The target is a DUF1488 family protein from Methylobacterium sp. P1-11, possibly a single domain of it.

Target sequence: MLALDAGSAHRSRAYRTFRLDRAGRVCSAEILSAEDDTQARRRARAMVERDAIELWERTRFLGRFEPIVPAIQEPPAR

Starting nanobody, numbered sequentially rather than by an antibody scheme: EVQLVESGGGLVQAGGSLRLSCVASGIDAGLEYPAWYRQPPGNERDWVATIMPSRTTYADSVKGRFTVSRDNAKNTLYLQMNSLEPEDTATYYCWDILKKIWGQGTLVTVSS

Predicted structure:
Amino acid sequence: MLALDAGSAHRSRAYRTFRLDRAGRVCSAEILSAEDDTQARRRARAMVERDAIELWERTRFLGRFEPIVPAIQEPPAR
Amino acid sequence: EVQLVESGGGLVQAGGSLRLSCVASGIDAGLEYPAWYRQPPGNERDWVATIMPSRTTYADSVKGRFTVSRDNAKNTLYLQMNSLEPEDTATYYCWDILKKIWGQGTLVTVSS
């Protein structure tokens, strides 16, 4: 992995990723750090497995990334 | 630390209405992506609704009868439940998906 320059680390922003099942339930959420929207979208797309991923920054919607094949995701931990 | 406290549950006749509240308290207690779940007696928790910043989604079983809203100034999430049915009997929980914190729940009993 190439070292990031200091400016990139200084400008990291906190995004939110949400995994959604087909019913629209938000099954899990994680914080994603990225330099800008382009990097955030790229990293969020890489998170897609069985369920869709939505990418947000606070109230800004940045994209929804769909799996190639629909999947069933387990509910949040209880 | 953040705590979620539900209230407003109780006994109500079928066809009736209740309004539940969920208050978030503690340091930086803002609710970012709140949701309602419910746990019928002897069953697992079922999703009810989620508030996203630009839309709200509901489980099919409650669409048209339940409405979620929020008051960010009070860190409070609301669940308005109308046309209640005995099948809505459950302990209702609020949930903040980023903080991964559940409330203690409030019991709703709907009698025939």
């Amino acid at each position: 992995m190439l070292a990031l320059d200091a400016g990139s680390a200084h400008r990291s922003r906190a995004y939110r990723t949400f995994r959604l099942d087909r019913a629209g339930r938000v099954c899990s959420a994680e914080i994603l750090s990225a330099e800008d929207d382009t990097q955030a979208r790229r990293r969020a797309r890489a998170m897609v497995e069985r369920d869709a991923i939505e990418l947000w920054e606070r109230t800004r919607f940045l994209g929804r990334f769909e799996p190639i094949v629909p999947a069933i995701q387990e509910p949040p931990a209880r | 630390e953040v705590q979620l406290v539900e209230s407003g549950g109780g006994l109500v006749q079928a066809g009736g209405s209740l309004r539940l509240s969920c208050v978030a308290s503690g340091i930086d207690a803002g609710l970012e992506y709140p949701a309602w779940y419910r746990q019928p007696p002897g069953n697992e928790r079922d999703w009810v609704a989620t508030i996203m910043p630009s839309r709200t989604t509901y489980a099919d079983s409650v669409k048209g009868r339940f409405t979620v809203s929020r008051d960010n100034a009070k860190n409070t999430l609301y669940l308005q439940m109308n046309s209640l049915e005995p099948e809505d009997t459950a302990t209702y929980y609020c949930w903040d998906i980023l903080k991964k914190i559940w409330g203690q729940g409030t019991l709703v009993t709907v009698s025939s």

All structures and outcomes described here come from computation, not from laboratory measurement.

The first design introduced S54N into CDR2 of the binder, where serine lay against target W56. Compared with the starting nanobody, the mutation was predicted to stabilize the complex. Asparagine touched the same tryptophan and found no new partner, so the contacts alone did not explain the gain, although a flat amide may cover an indole ring better than a small hydroxyl does. This design became the reference, the best so far, on which the next mutation was built and against which it was judged.

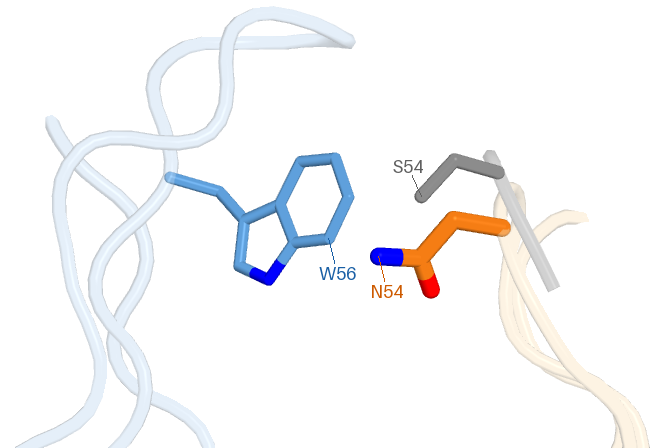
S54N beside target W56, with the old side chain in gray, the new one in orange and target residues in blue. Here and below, any dashes link polar atoms that lie close in one sampled model; a bond that most other predictions lack is treated as absent in the text.

In CDR1, binder Y33 rested on target F18 and formed a hydrogen bond to the backbone of target R58. Replacing it with methionine, Y33M, gave a higher predicted affinity. M33 kept the contact with F18 and gave up the hydrogen bond. Nearby, binder M52 shifted from target F18 to L20, and binder T57 settled against target G24. A flexible nonpolar chain probably fitted this space more easily than a rigid ring, enough to outweigh the lost bond. Y33M joined S54N in the reference.

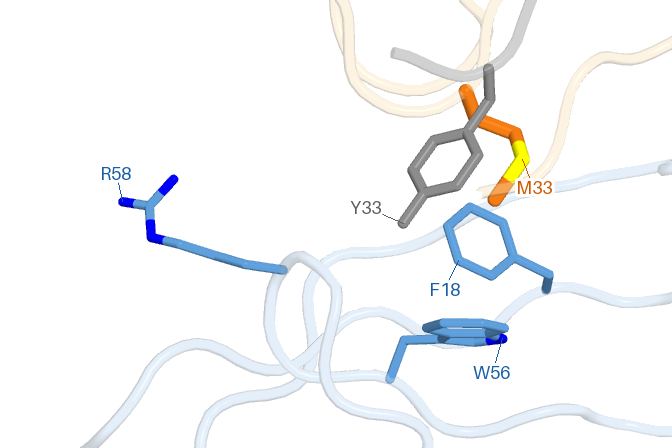
Y33M with target F18, W56 and R58.

The mutation L98K put a positive charge in CDR3, where leucine had made contact with target R16, F18 and A29. It was expected to hurt binding. The lysine lost those packing contacts and brought its charge close to that of R16, so repulsion and poorer surface coverage were both likely costs. The reference kept its leucine.

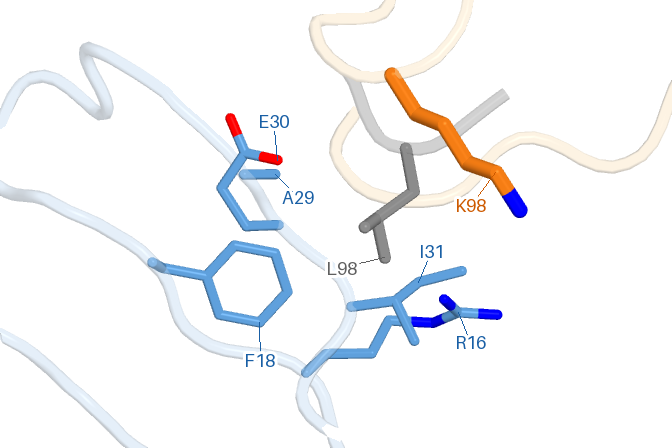
L98K with target R16, F18, A29, E30 and I31.

The neighboring binder residue, I97, lay across target V26, S28 and A29, where a loop runs into a strand. With I97F, the nanobody was expected to be a stronger binder. Phenylalanine covered V26, C27 and S28, while binder M52 gained contacts with target F18 and V26, and binder P53 reached F18. In exchange, binder W47 lost its contact with target G24, T57 lost its hydrogen bond to that glycine's backbone, and P53 left target T59. The broad ring may have suited this stretch of small side chains and drawn the interface together around F18 and V26. The mutation was carried forward.

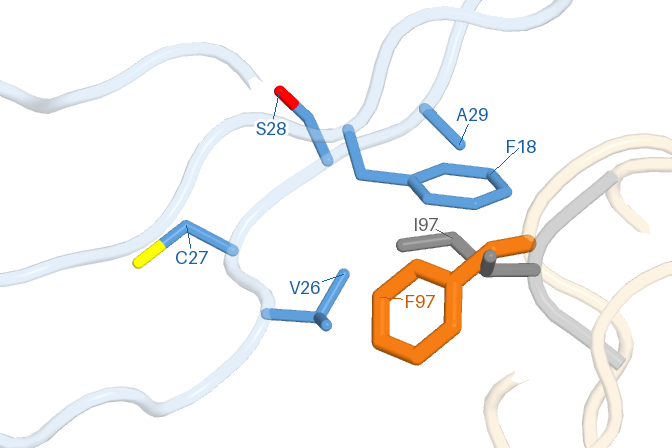
I97F with target F18, V26, C27, S28 and A29.

In this reference, binder L98 touched target R16, A29, E30 and I31. Changing it to tyrosine, L98Y, was predicted to stabilize the complex. The ring retained R16, A29 and E30, though not I31, and the tyrosine added a hydrogen bond to the backbone of target T17. Tyrosine offers a large uncharged surface with a polar tip, which plausibly suited a patch where charged side chains lie beside accessible backbone. The reference now carried S54N+Y33M+I97F+L98Y.

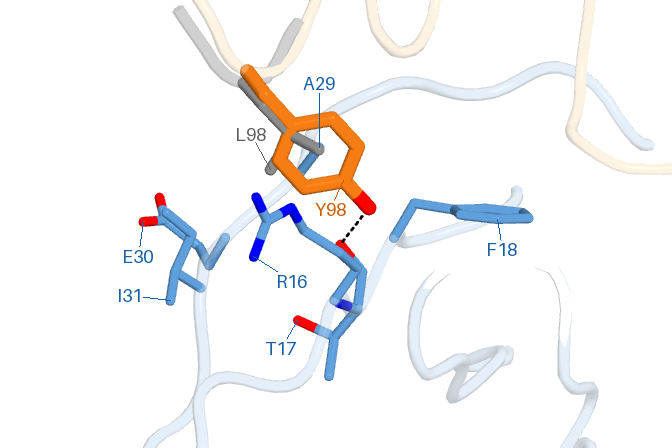
L98Y with target R16, T17, F18, A29, E30 and I31.

The next design, M33F, placed a ring where the binder's methionine met target F18 and V26. Predicted affinity was much lower. F33 stayed on F18 but left V26 and extended toward target R16, A29 and I31. At the same time, binder Y98 lost R16, A29 and its hydrogen bond to T17. The two rings apparently competed for one patch, so that the new contacts at position 33 came at a neighbor's expense. Methionine was retained.

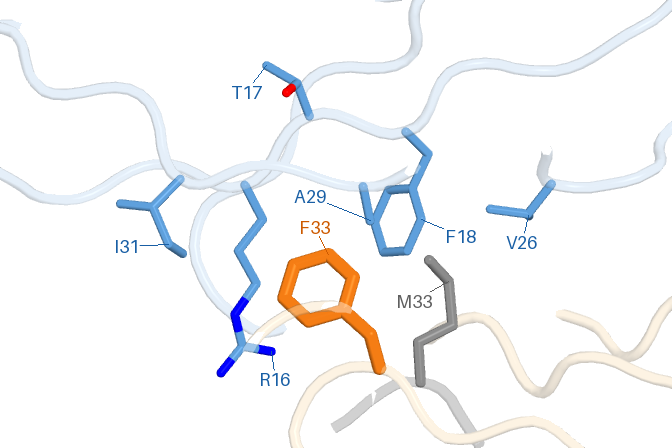
M33F with target R16, T17, F18, V26, A29 and I31.

Binder F97, which in the reference spanned target V26, S28 and A29, was exchanged for a small polar residue in F97T. The result was expected to be a weaker binder. Threonine reached V26 and A29 but not S28, and new contacts of binder W47 with target G24 and binder M52 with target L20 did not make up the difference. A short branched side chain probably covered too little of the strand, and the mutation was dropped.

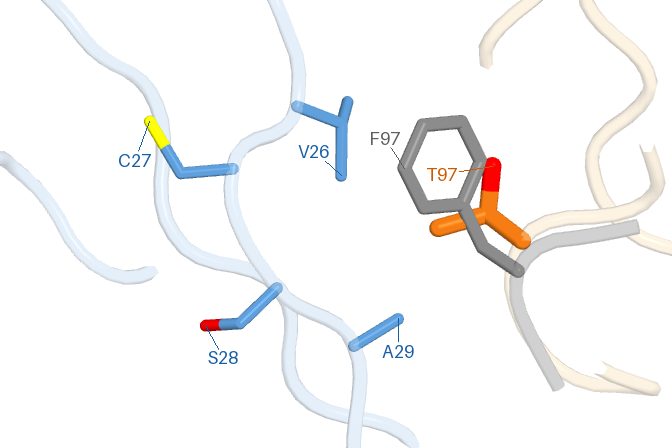
F97T with target V26, C27, S28 and A29.

In CDR2, binder R55 formed a salt bridge with target E54 while also lying near the like charge of target R64. R55Y, which removed the binder's charge at this site, was predicted to destabilize the complex severely. Tyrosine lay against E54 and hydrogen-bonded to it, but could not form an ion pair. Elsewhere, the salt bridge between binder E32 and target R16 disappeared, as did the contacts of binder M52 with V26 and binder P53 with F18. The attraction to E54 seemed to matter more than any repulsion from R64, perhaps because it helped position the whole binder. Arginine stayed.

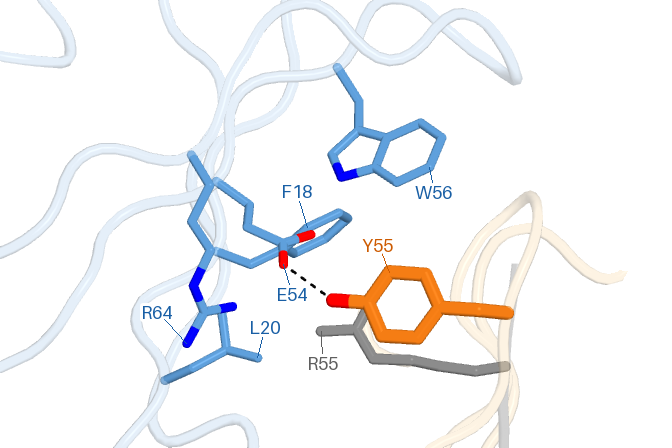
R55Y with target F18, L20, E54, W56 and R64.

F97I returned the starting residue to the binder position that covered target V26, S28 and A29, this time with Y98 beside it. The reversion was expected to hurt binding considerably. Isoleucine touched the same target residues, but binder K100 lost both its hydrogen bond to the A29 backbone and its salt bridge with target E30. As with threonine, W47 and M52 picked up G24 and L20. The ring therefore may have helped to seat CDR3, although why isoleucine cost more than threonine remained uncertain. The reference kept F97.

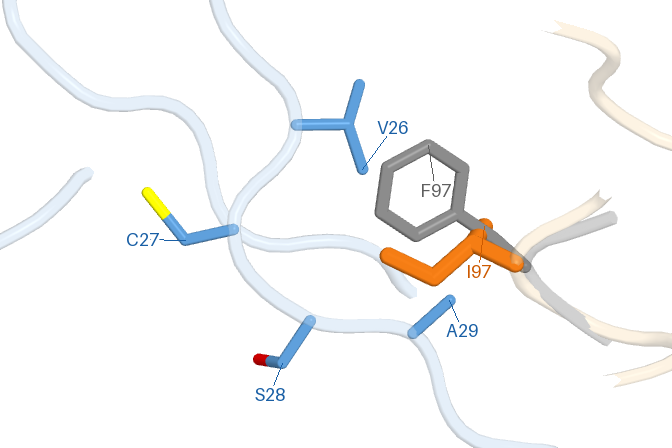
F97I with target V26, C27, S28 and A29.

Y98T shortened the binder side chain that lay on target R16, A29 and E30 and hydrogen-bonded to the T17 backbone. The complex was predicted to be strongly destabilized. Threonine touched only target I31. Binder M33 moved from V26 toward R16 and A29, binder E32 traded its salt bridge with R16 for a backbone hydrogen bond, and binder K100 lost its bond to A29. Removing the ring probably left a gap that the neighbors could fill only by abandoning their own partners. Tyrosine remained in place.

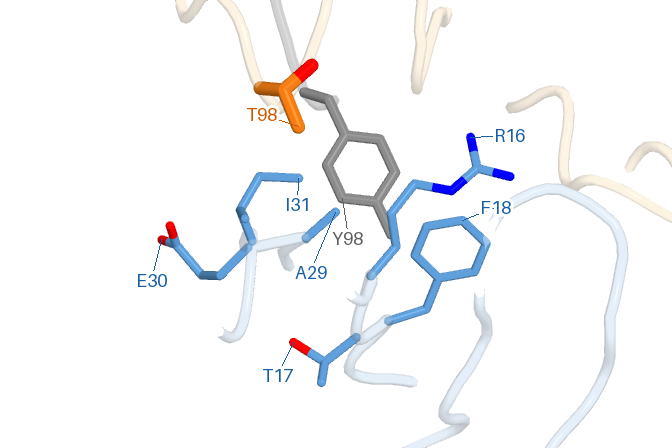
Y98T with target R16, T17, F18, A29, E30 and I31.

Binder P53, in CDR2, sat against the aromatic pair F18 and W56 of the target. The mutation P53V left predicted affinity essentially unchanged. Valine held on to W56 and exchanged F18 for target T59. A compact nonpolar residue thus appeared able to stand in for proline, but with no clear advantage it was not adopted.

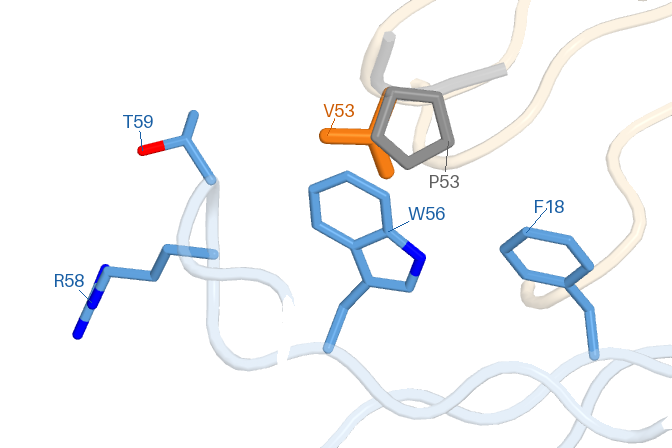
P53V with target F18, W56, R58 and T59.

Binder T50, also in CDR2, only grazed target V26. Enlarging it through T50F gave a design expected to be a far weaker binder. The ring did reach target F18 and V26, but binder M33 moved off V26 toward target R16, A29 and E30, and binder Y98 lost R16 and its hydrogen bond to T17. This suggested a chain of displacements, in which extra bulk pushed the methionine into the tyrosine's space. The reference was unchanged.

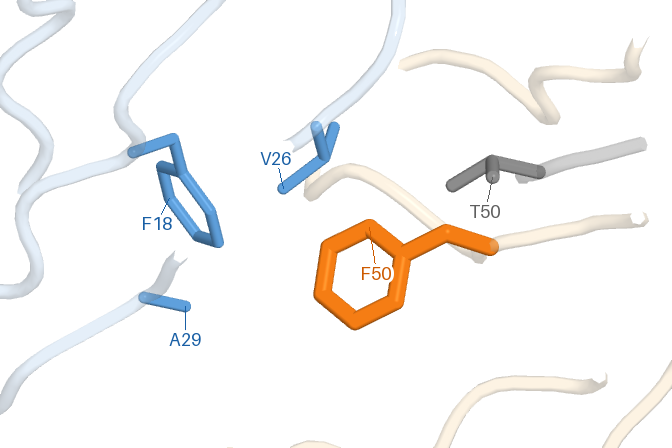
T50F with target F18, V26 and A29.

M33K substituted lysine for the binder methionine that touched target F18 and V26. Predicted affinity fell sharply. No reliable bound arrangement emerged for this design, so its contacts could not be interpreted. Lysine resembles methionine in length and flexibility, and the likely problem was the cost of placing a charge against a nonpolar surface. The mutation was discarded.

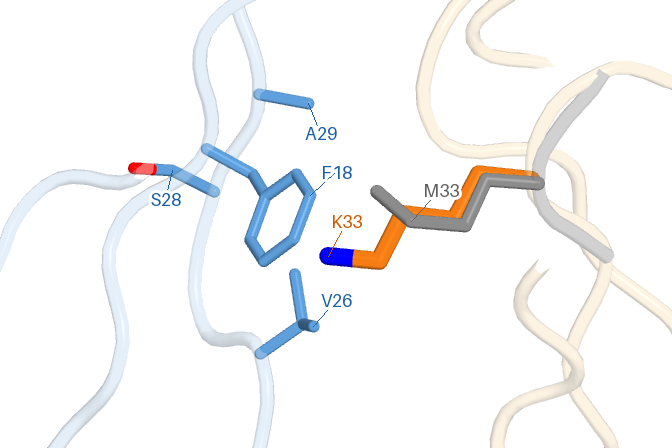
M33K, laid onto the reference's pose, with target F18, V26, S28 and A29.

At binder position 54, where asparagine lay against target W56, N54D introduced a negative charge with little change in shape. It was expected neither to help nor to hurt appreciably. Aspartate kept the W56 contact and came near the like charge of target E54, with no evident net penalty. Together with the earlier gain over serine, this hinted that size and shape mattered more here than charge. The reference retained asparagine.

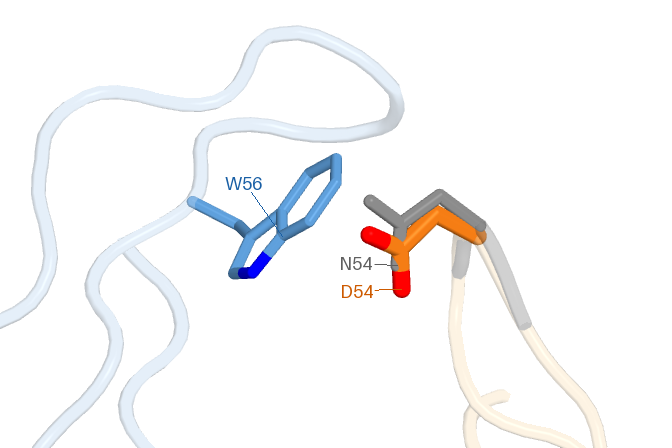
N54D beside target W56.

P53L put a longer nonpolar side chain in place of the binder proline that contacted target F18 and W56. This was predicted to destabilize the complex. Leucine touched only W56. Losing F18 could not be the whole explanation, since valine had lost it without penalty, but leucine gained no contact with T59 in return and may have been too bulky for the site. Proline was kept.

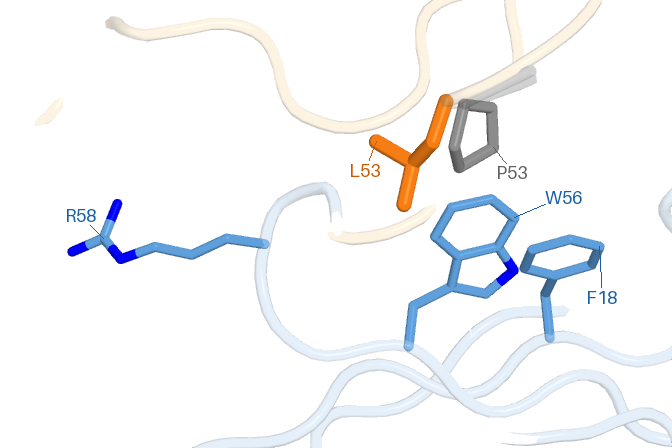
P53L with target F18, W56 and R58.

In CDR3, binder K100 formed a salt bridge with target E30 and a hydrogen bond to the backbone of target A29. Reversing its charge with K100E lowered the predicted affinity. Glutamate made neither interaction and merely brushed A29. This was consistent with its chemistry, since a carboxylate cannot pair with another acid's negative charge or donate a hydrogen bond to a backbone carbonyl. Lysine stayed in the reference.

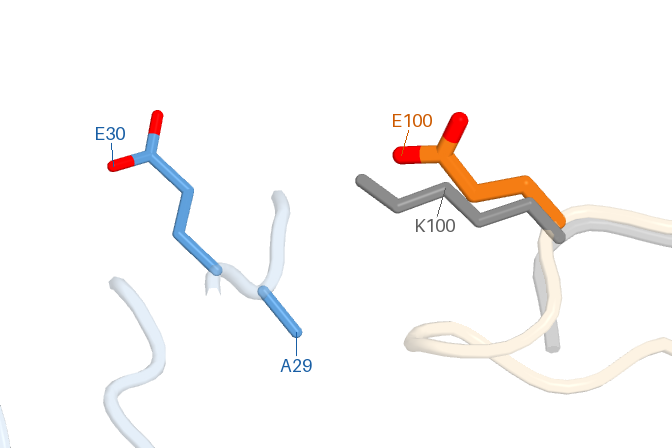
K100E with target A29 and E30.

T50G removed the side chain of binder T50, whose only contact was a light one with target V26. The mutation was expected to hurt binding badly. Glycine made no consistent contact with the target, but so small a loss hardly explained so large an effect. Threonine may have supported the surrounding binder structure, which glycine would leave more flexible and less well filled. This mutation was not kept.

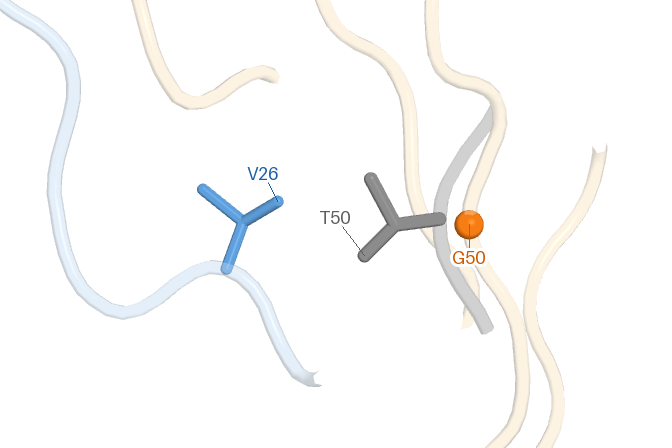
T50G beside target V26.

The best design overall was S54N+Y33M+I97F+L98Y. It was expected to be a much stronger binder than the starting nanobody, and its interface was modelled with confidence.

Final sequence: EVQLVESGGGLVQAGGSLRLSCVASGIDAGLEMPAWYRQPPGNERDWVATIMPNRTTYADSVKGRFTVSRDNAKNTLYLQMNSLEPEDTATYYCWDFYKKIWGQGTLVTVSS

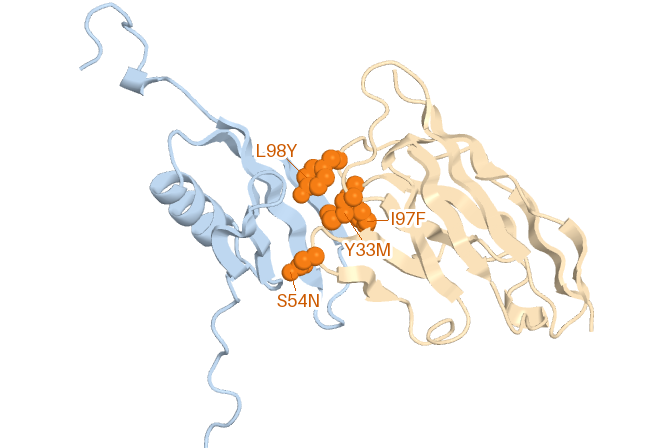
The final complex, with the target in pale blue, the binder in pale orange and the side chains that differ from the start as orange spheres.

Taken together, the predictions favored a binder that covered the target's nonpolar F18, V26 and W56 and the strand around A29, with complementary charges around them. In CDR3, they favored phenylalanine at 97 to lie over V26, S28 and A29, and tyrosine at 98 to cover R16, A29 and E30 while bonding to the T17 backbone. Binder position 33 did best with flexible, uncharged methionine, which shared F18 and V26 with binder M52. Against target W56, the preference was for compact proline or valine at 53 and asparagine or aspartate at 54. The favored charges were binder R55 opposite target E54 and binder K100 opposite target E30. Binder E32 also paired with target R16, and binder W47 rested on target R25, though neither was tested by mutation.

The predictions disfavored smaller branched residues at binder positions 97 and 98, lysine at 33 or 98, leucine at 53, and removal or reversal of the positive charges at 55 and 100. They also disfavored rings at 33 and 50, where phenylalanine appeared to crowd useful neighbors. Position 50 did best as threonine, tolerating neither phenylalanine nor glycine even though it made almost no contact with the target.